# Editing a minibinder against an XRE family transcriptional regulator

The target was an XRE family transcriptional regulator from Eubacteriales, or possibly one domain of it: MVKYTRLWETMQRKGISQYRLIKTYGISNGQLNRLRKNLYISTHTVETLCRILDCRVEDVMEIVFDESDELLWSPGLEEERQKQEELEKKKKRQGQ

The starting design was a 73-residue minibinder: SEEEEEETEEERRRRRRIVAEVARQIRAAIARGGGRISIDDIEKIVDKYPMDSKAWDEVIKEIDRILREARSQ

Predicted starting complex, target first:
Amino acid sequence: MVKYTRLWETMQRKGISQYRLIKTYGISNGQLNRLRKNLYISTHTVETLCRILDCRVEDVMEIVFDESDELLWSPGLEEERQKQEELEKKKKRQGQ
Amino acid sequence: SEEEEEETEEERRRRRRIVAEVARQIRAAIARGGGRISIDDIEKIVDKYPMDSKAWDEVIKEIDRILREARSQ
């Protein structure tokens, strides 16, 4: 999942309010609504926020993985992760 | 697609109180400032209230209406 906790912290640190984003920098309230709800946004919007705030992507968003999300969006990643776990088990037994 | 969350009557009343109080403070600040208000002063008023997206929509519309009225006078 995506989280924008860093965005609000960066805005506070830089002294830029949501009202100023809307009125001075032209970010729509609809875009801010998506950010408040931790919904997906375009990479264009991410770039725009980074330009306005003079910051990097990690100051705007973070990607958080949890086990249920793995099953919902990528069966191939789950299969690969299981292969890596089995490989690590083999290495551990051989190292004994 | 956009998701809509169901809102309680209490949440609606709180939102209406926020919009009314922001409007009152903006109008008072305009009167004190001789018909003008800075974006900094608007920010200070708005930042007093934690707002969800519905509150933001209504507050922005109301501030815009008040500013248009002030310019036409």

Every structure and binding outcome here came from computation rather than experimental measurement.

The site was mostly helical. It took in the target's loop residue S17, a stretch carrying Q18, Y19, R20, I22, K23 and T24, and another carrying N29, G30, N33 and R36. It offered an aromatic ring and an aliphatic side chain among polar and positively charged groups.

The starting binder met it with helices 2 and 3. Binder I39, I42, W56 and I63 gathered around target Y19, while binder I60 rested on target I22. Binder D40 and E43 formed salt bridges with target R20, as binder D64 did with target K23. Binder S53 and D57 hydrogen-bonded to target N33 and N29, respectively.

At each step, a script made substitutions in the current lead, meaning the best binder so far.

## Step 1: I39V + E43M

All told, the I39V + E43M variant was predicted to bind more weakly than the starting design. On helix 2, binder I39 had lain against target Y19 and R20, while binder E43 hydrogen-bonded to target S17 and paired with R20. Valine trimmed the nonpolar surface and methionine removed a charge, but no reliable pose emerged to show which mattered. Neither was kept.

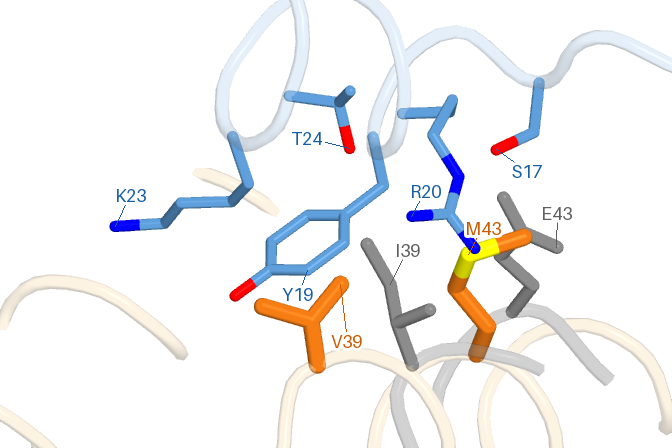
I39V + E43M near target S17, Y19, R20, K23 and T24, with old side chains in gray, new ones in orange and target residues in blue. Only one of the repeated predictions is pictured each time, with dashes for its possible hydrogen bonds; the text counts only contacts that most of the models share.

## Step 2: I39K + D64Q

Applied to the current lead, I39K + D64Q strongly disfavored predicted binding. Lysine put a positive charge where isoleucine had touched target Y19 and R20, and glutamine removed the charge that paired with target K23. Both plausibly suited this basic patch poorly, though the variant could not be placed with confidence. The starting design stayed.

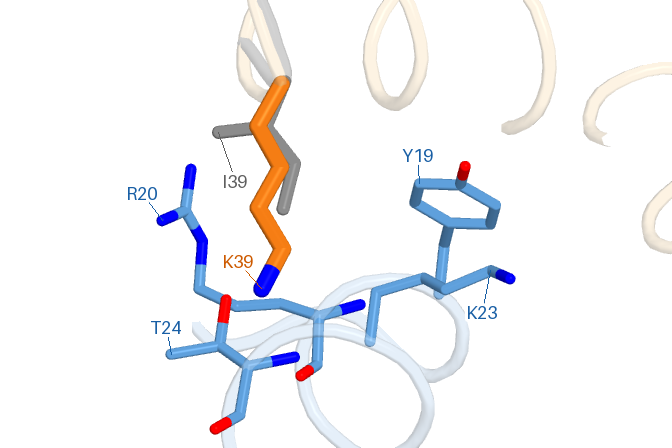
I39K laid onto the earlier design's pose, beside target Y19, R20, K23 and T24.

## Step 3: I60L

The model suggested that I60L left affinity higher than before. On helix 3, isoleucine had touched only target I22, whereas leucine also reached Y19 and N29. The two are isomers, but leucine branches farther from the backbone, which probably let it spread across this surface. Binder E43 also gained contact with target Y19, and binder W56 a hydrogen bond to target Q18. The variant became the current lead.

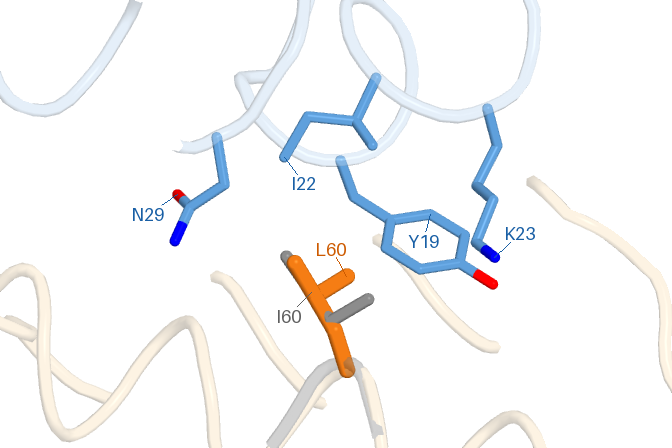
I60L with target Y19, I22, K23 and N29.

## Step 4: L60V + D64E

The binder bearing L60V + D64E was expected to engage the target far less tightly than the current lead, and was dropped. Valine may have been too short to match leucine's reach across target Y19, I22 and N29. Glutamate kept the charge that paired with target K23, but on a longer arm. The pose was uncertain, and the two effects could not be separated.

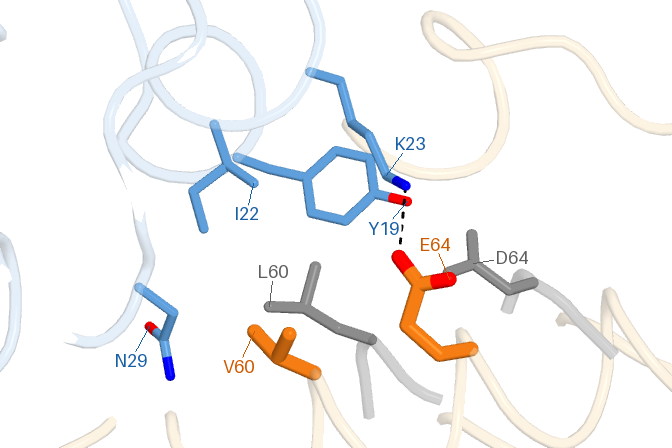
L60V + D64E with target Y19, I22, K23 and N29.

## Step 5: D47N

For D47N, the computed effect on binding was about neutral. Binder D47, on helix 2, only grazed target S17, and the similarly shaped asparagine did the same. Binder E43 lost its contact with target Y19 at little apparent cost. The charge at binder position 47 seemed unimportant here, and the current lead kept its aspartate.

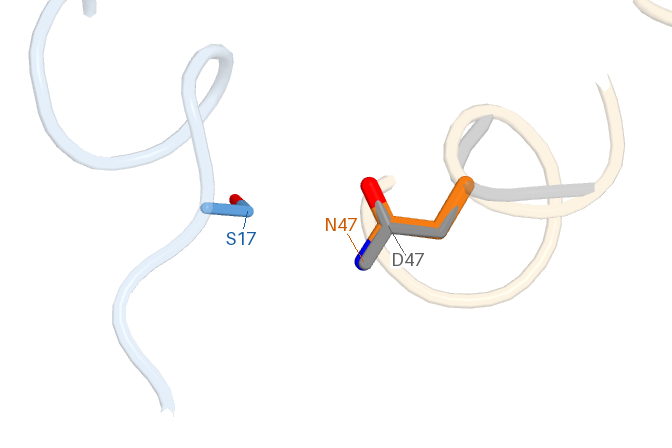
D47N beside target S17.

## Step 6: I39A + L60I

Overall, the I39A + L60I variant was predicted to bind much more weakly, and was set aside. Alanine removed most of the side chain that had met target Y19 and R20, while isoleucine reversed step 3. Thinner packing around target Y19 from both binder helices was a reasonable explanation, though there was no dependable pose to confirm it.

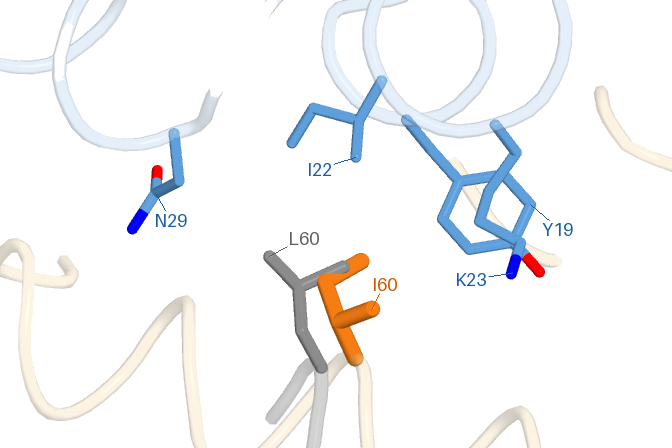
L60I with target Y19, I22, K23 and N29.

## Step 7: E43L

Made in the current lead, E43L heavily disfavored modelled binding and was not kept. The glutamate had touched target S17, Y19 and R20, with a hydrogen bond to S17 and a salt bridge to R20. No trustworthy pose emerged for leucine, which may have pushed nonpolar bulk against polar groups it could not satisfy.

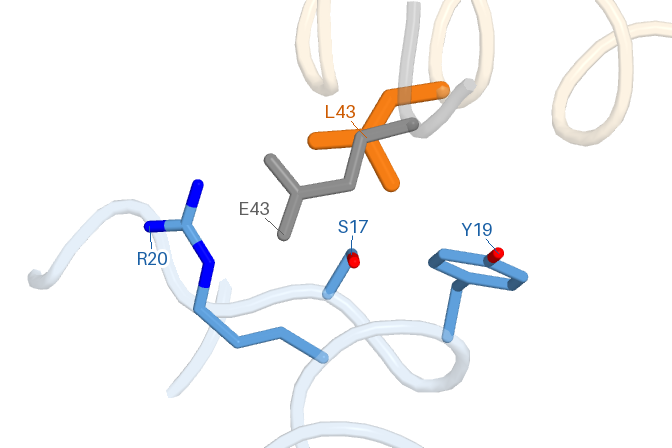
E43L with target S17, Y19 and R20.

## Step 8: D57V + D64W

According to the model, D57V + D64W left affinity far lower than before. On helix 3, binder D57 had hydrogen-bonded to target N29, and binder D64 had paired with target K23. Valine could not supply that hydrogen bond, nor bulky tryptophan that charge. Either loss could have contributed, but the complex was too uncertain to tell, and both aspartates stayed.

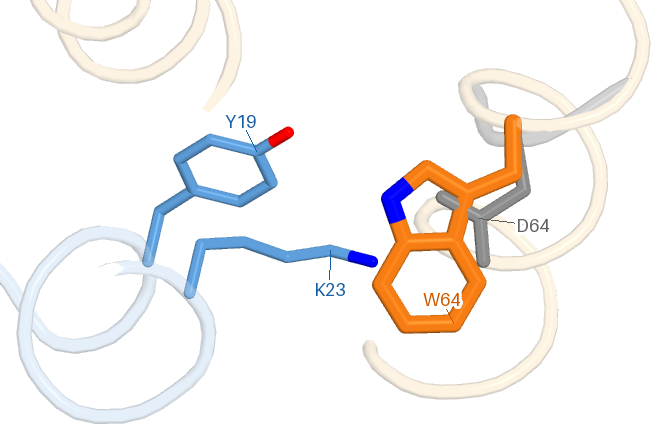
D64W laid onto the earlier design's pose, near target Y19 and K23.

## Step 9: I63F

The binder bearing I63F was predicted to hold the target far less tightly than the current lead. Binder I63, on helix 3, had rested against target Y19. Aromatic rings often pair well, but they need room and a suitable angle. Phenylalanine was perhaps too large here, although no firm pose showed a clash. It was discarded.

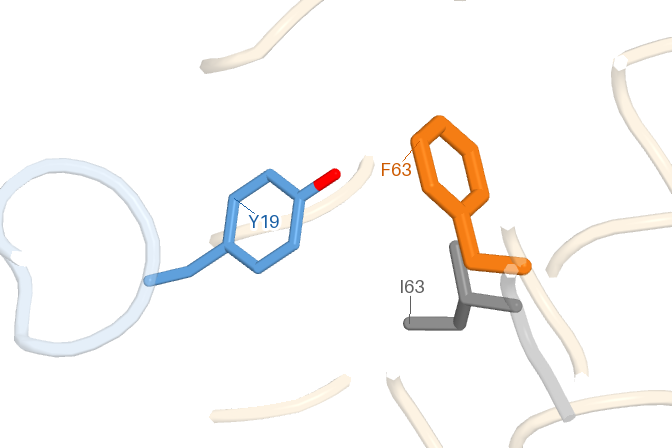
I63F beside target Y19.

## Step 10: I39K

On its own, I39K had an unfavorable computed effect on binding. Lysine found a hydrogen bond to target T24 but gave up isoleucine's packing against target Y19 and R20. The new polar link apparently did not repay that loss, and a positive charge near the arginine may have added to the cost. The current lead kept I39.

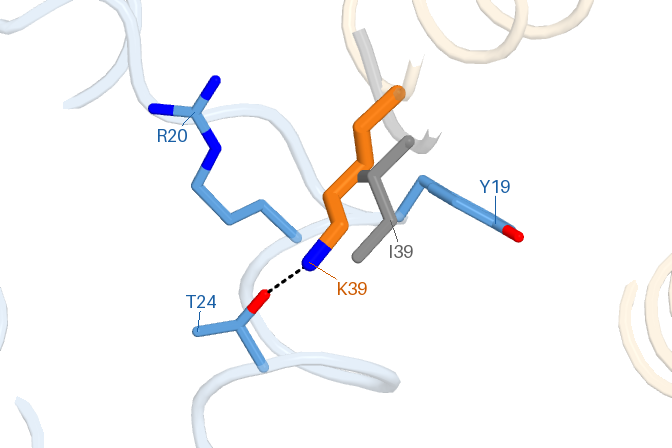
I39K with target Y19, R20 and T24.

## Step 11: E43W + W56D

All told, the E43W + W56D variant was expected to bind far more weakly, and went no further. Binder W56, on helix 3, had spread across target Q18, Y19, I22 and R36 and hydrogen-bonded to Q18. Aspartate could hardly cover that surface, while the new tryptophan put a large ring where glutamate had met target S17 and R20. With the pose unresolved, neither substitution could be singled out.

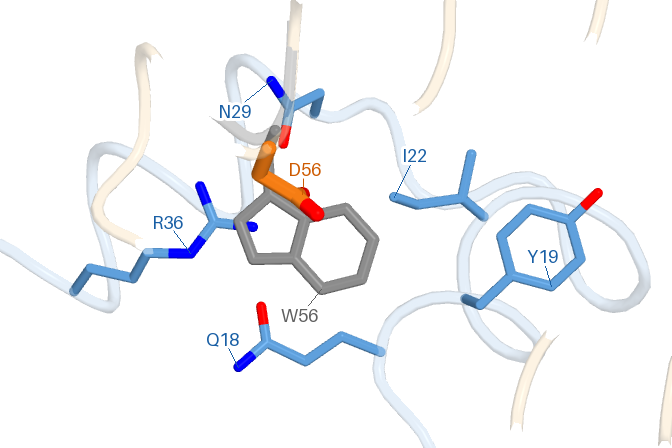
W56D laid onto the earlier design's pose, among target Q18, Y19, I22, N29 and R36.

## Step 12: D57N

Applied to the current lead, D57N was roughly neutral for predicted binding. Asparagine kept the hydrogen bond to target N29 and added another to N33, while binder W56 lost its bond to target Q18. Gain and loss may have offset each other, and the position did not appear to need a charge. The substitution was not carried forward.

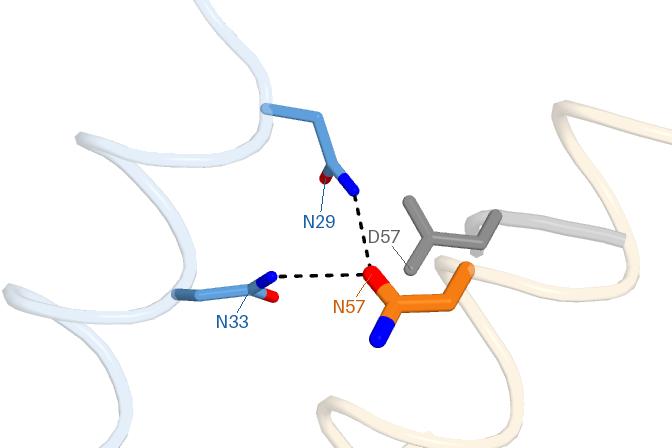
D57N with target N29 and N33.

## Step 13: E43N + L60M

The model suggested that E43N + L60M left affinity much lower than before. Asparagine, shorter than glutamate and uncharged, could not form the salt bridge to target R20. Flexible methionine may have fitted target Y19, I22 and N29 less neatly than leucine. No reliable structure distinguished these possibilities, and the current lead stood.

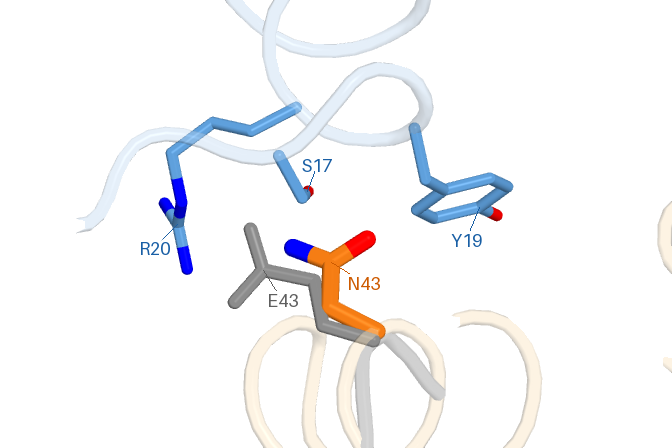
E43N laid onto the earlier design's pose, with target S17, Y19 and R20.

## Step 14: E43L + L67F

The binder bearing E43L + L67F was computed to engage the target far less tightly than the current lead, and was dropped. Binder L67, on helix 3, had only brushed target Y19, and the variant gave no convincing pose. E43L, facing target S17 and R20, had already done similar damage alone, so all that could be said of phenylalanine was that it offered no rescue.

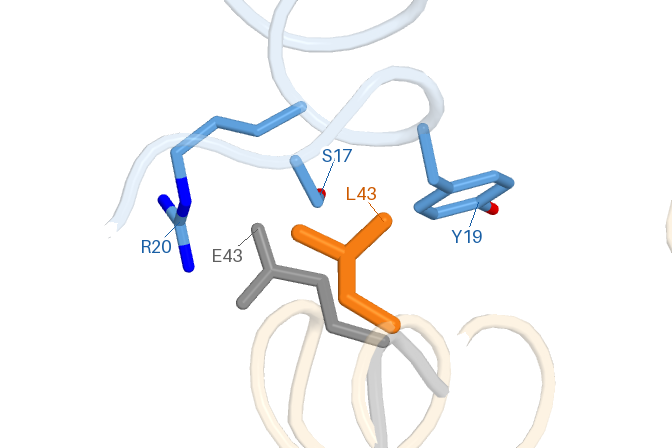
E43L laid onto the earlier design's pose, with target S17, Y19 and R20.

## Step 15: S53Q + I63V

For S53Q + I63V, the predicted effect on binding was favorable. On helix 3, glutamine kept serine's packing and hydrogen bond with target N33 and added a backbone hydrogen bond with target N29. The smaller valine still touched target Y19.

Binder W56 gained contact with target N29 but lost its hydrogen bond to Q18, and binder E43 stopped packing against target R20. Neither substitution was tested alone, so the credit belonged to the pair, and both entered the current lead.

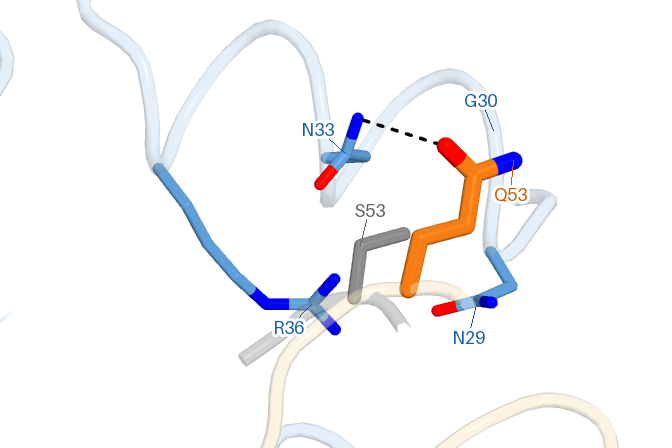
S53Q with target N29, G30, N33 and R36.

## Step 16: D47T

On balance, the D47T variant was predicted to bind more weakly, and was not kept. Threonine, like aspartate, made only glancing contact with target S17, and binder E43 regained its packing against target R20. These contacts did not explain the decline.

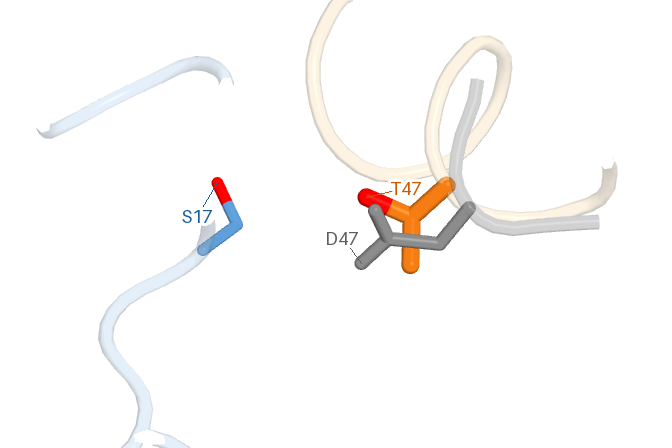
D47T beside target S17.

## Step 17: I39V

Introduced into the current lead, I39V disfavored modelled binding. Valine still met target Y19 but no longer reached R20. Isoleucine is only one carbon larger, yet that carbon seemed to let it span both target residues. Binder I39 stayed.

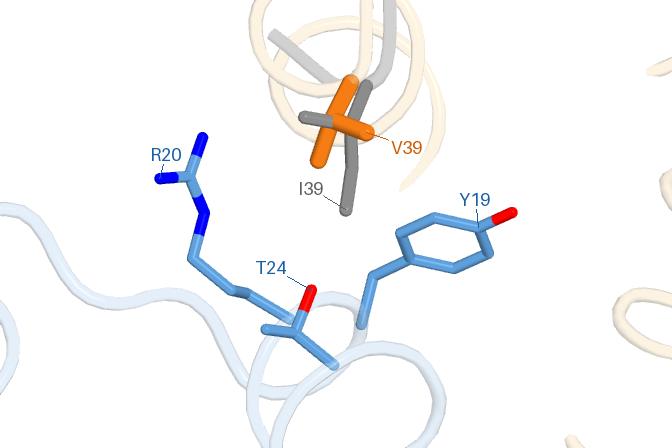
I39V with target Y19, R20 and T24.

## Step 18: T8S + L60I

The model indicated that T8S + L60I left affinity lower than before. Binder position 8 lay in a loop and made no lasting target contact with either side chain. Isoleucine at binder position 60 touched only target I22, giving up Y19 and N29. That mirrored step 3 and made L60I the likelier cause. Neither substitution was kept.

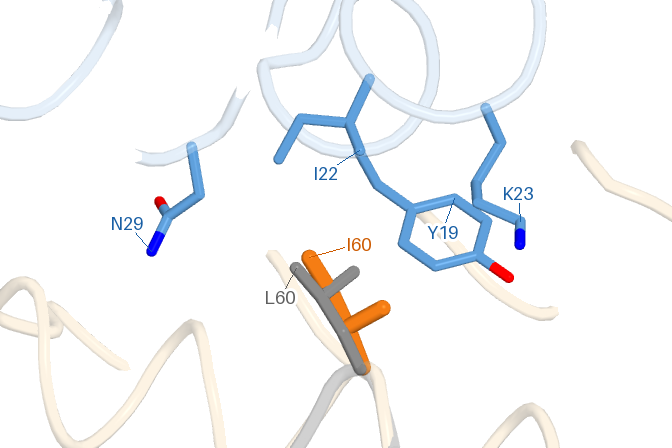
L60I with target Y19, I22, K23 and N29.

## Step 19: E2N + E43G

The binder bearing E2N + E43G was predicted to engage the target more tightly than the current lead, and replaced it. Binder position 2, in a loop, had no consistent target contact before or after. Glycine at binder position 43 gave up the hydrogen bond to target S17 and the salt bridge to R20, merely skimming S17 and Y19. Meanwhile, binder D47 settled against target S17.

Removing the side chain may have let helix 2 sit closer, which the larger replacements would not have allowed. However, E43G was never isolated, so a contribution from E2N remained possible.

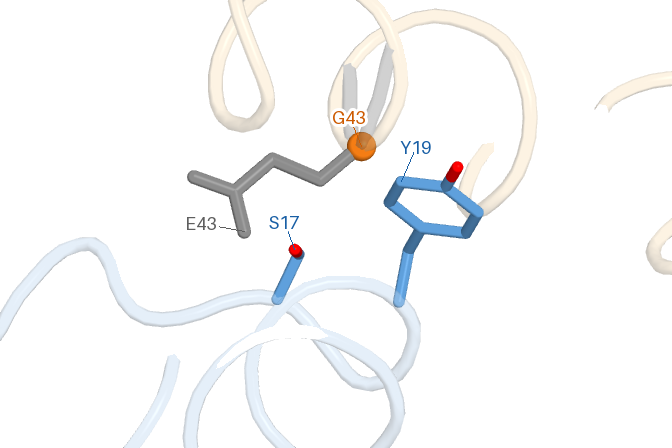
E43G with the old binder laid onto the new pose, near target S17 and Y19.

## The resulting design

The best design overall came from step 19 and carried E2N + E43G + S53Q + I60L + I63V. It was predicted to bind far better than the start, with a confidently modelled interface in which binder D47 lay against target S17 and Q18 and hydrogen-bonded to the backbone of Q18.

Its sequence was: SNEEEEETEEERRRRRRIVAEVARQIRAAIARGGGRISIDDIGKIVDKYPMDQKAWDEVLKEVDRILREARSQ

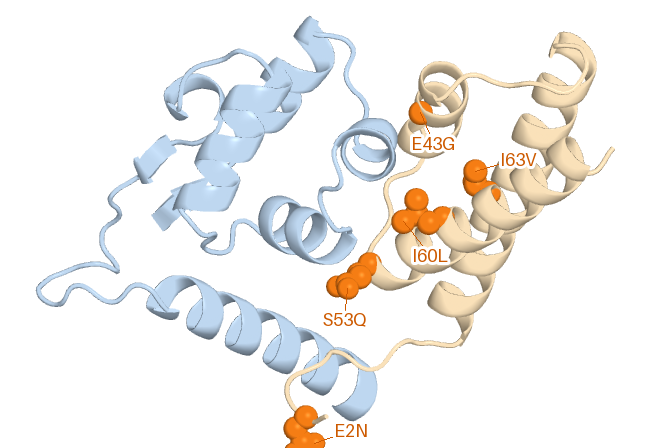
The whole final complex, with the target in pale blue, the binder in pale orange and side chains that differ from the start as orange spheres.

## What this target wants from a binder

The predictions favored closely fitted nonpolar side chains around target Y19, supplied by binder I39, I42, W56, L60 and V63. Shape mattered: isoleucine did better than valine or lysine at 39, and leucine better than isoleucine at 60. Position 63 accommodated isoleucine or, alongside S53Q, valine. Binder W56 covered a broad patch, though it was replaced only as part of a pair, and I42 was never varied.

Around that core, the favored designs matched target R20 and K23 with binder D40 and D64, neither of which was tested alone. They offered target N29 and N33 hydrogen-bonding partners, with glutamine at binder position 53 and aspartate at 57. Asparagine served about as well as aspartate at binder positions 57 and 47. Binder position 43 did well with glutamate and, together with E2N, better with glycine, so its salt bridge was dispensable.

On the binder, the predictions argued against a shorter or positively charged side chain at 39, branching next to the backbone at 60, nonpolar bulk at 43, threonine at 47 and phenylalanine at 63.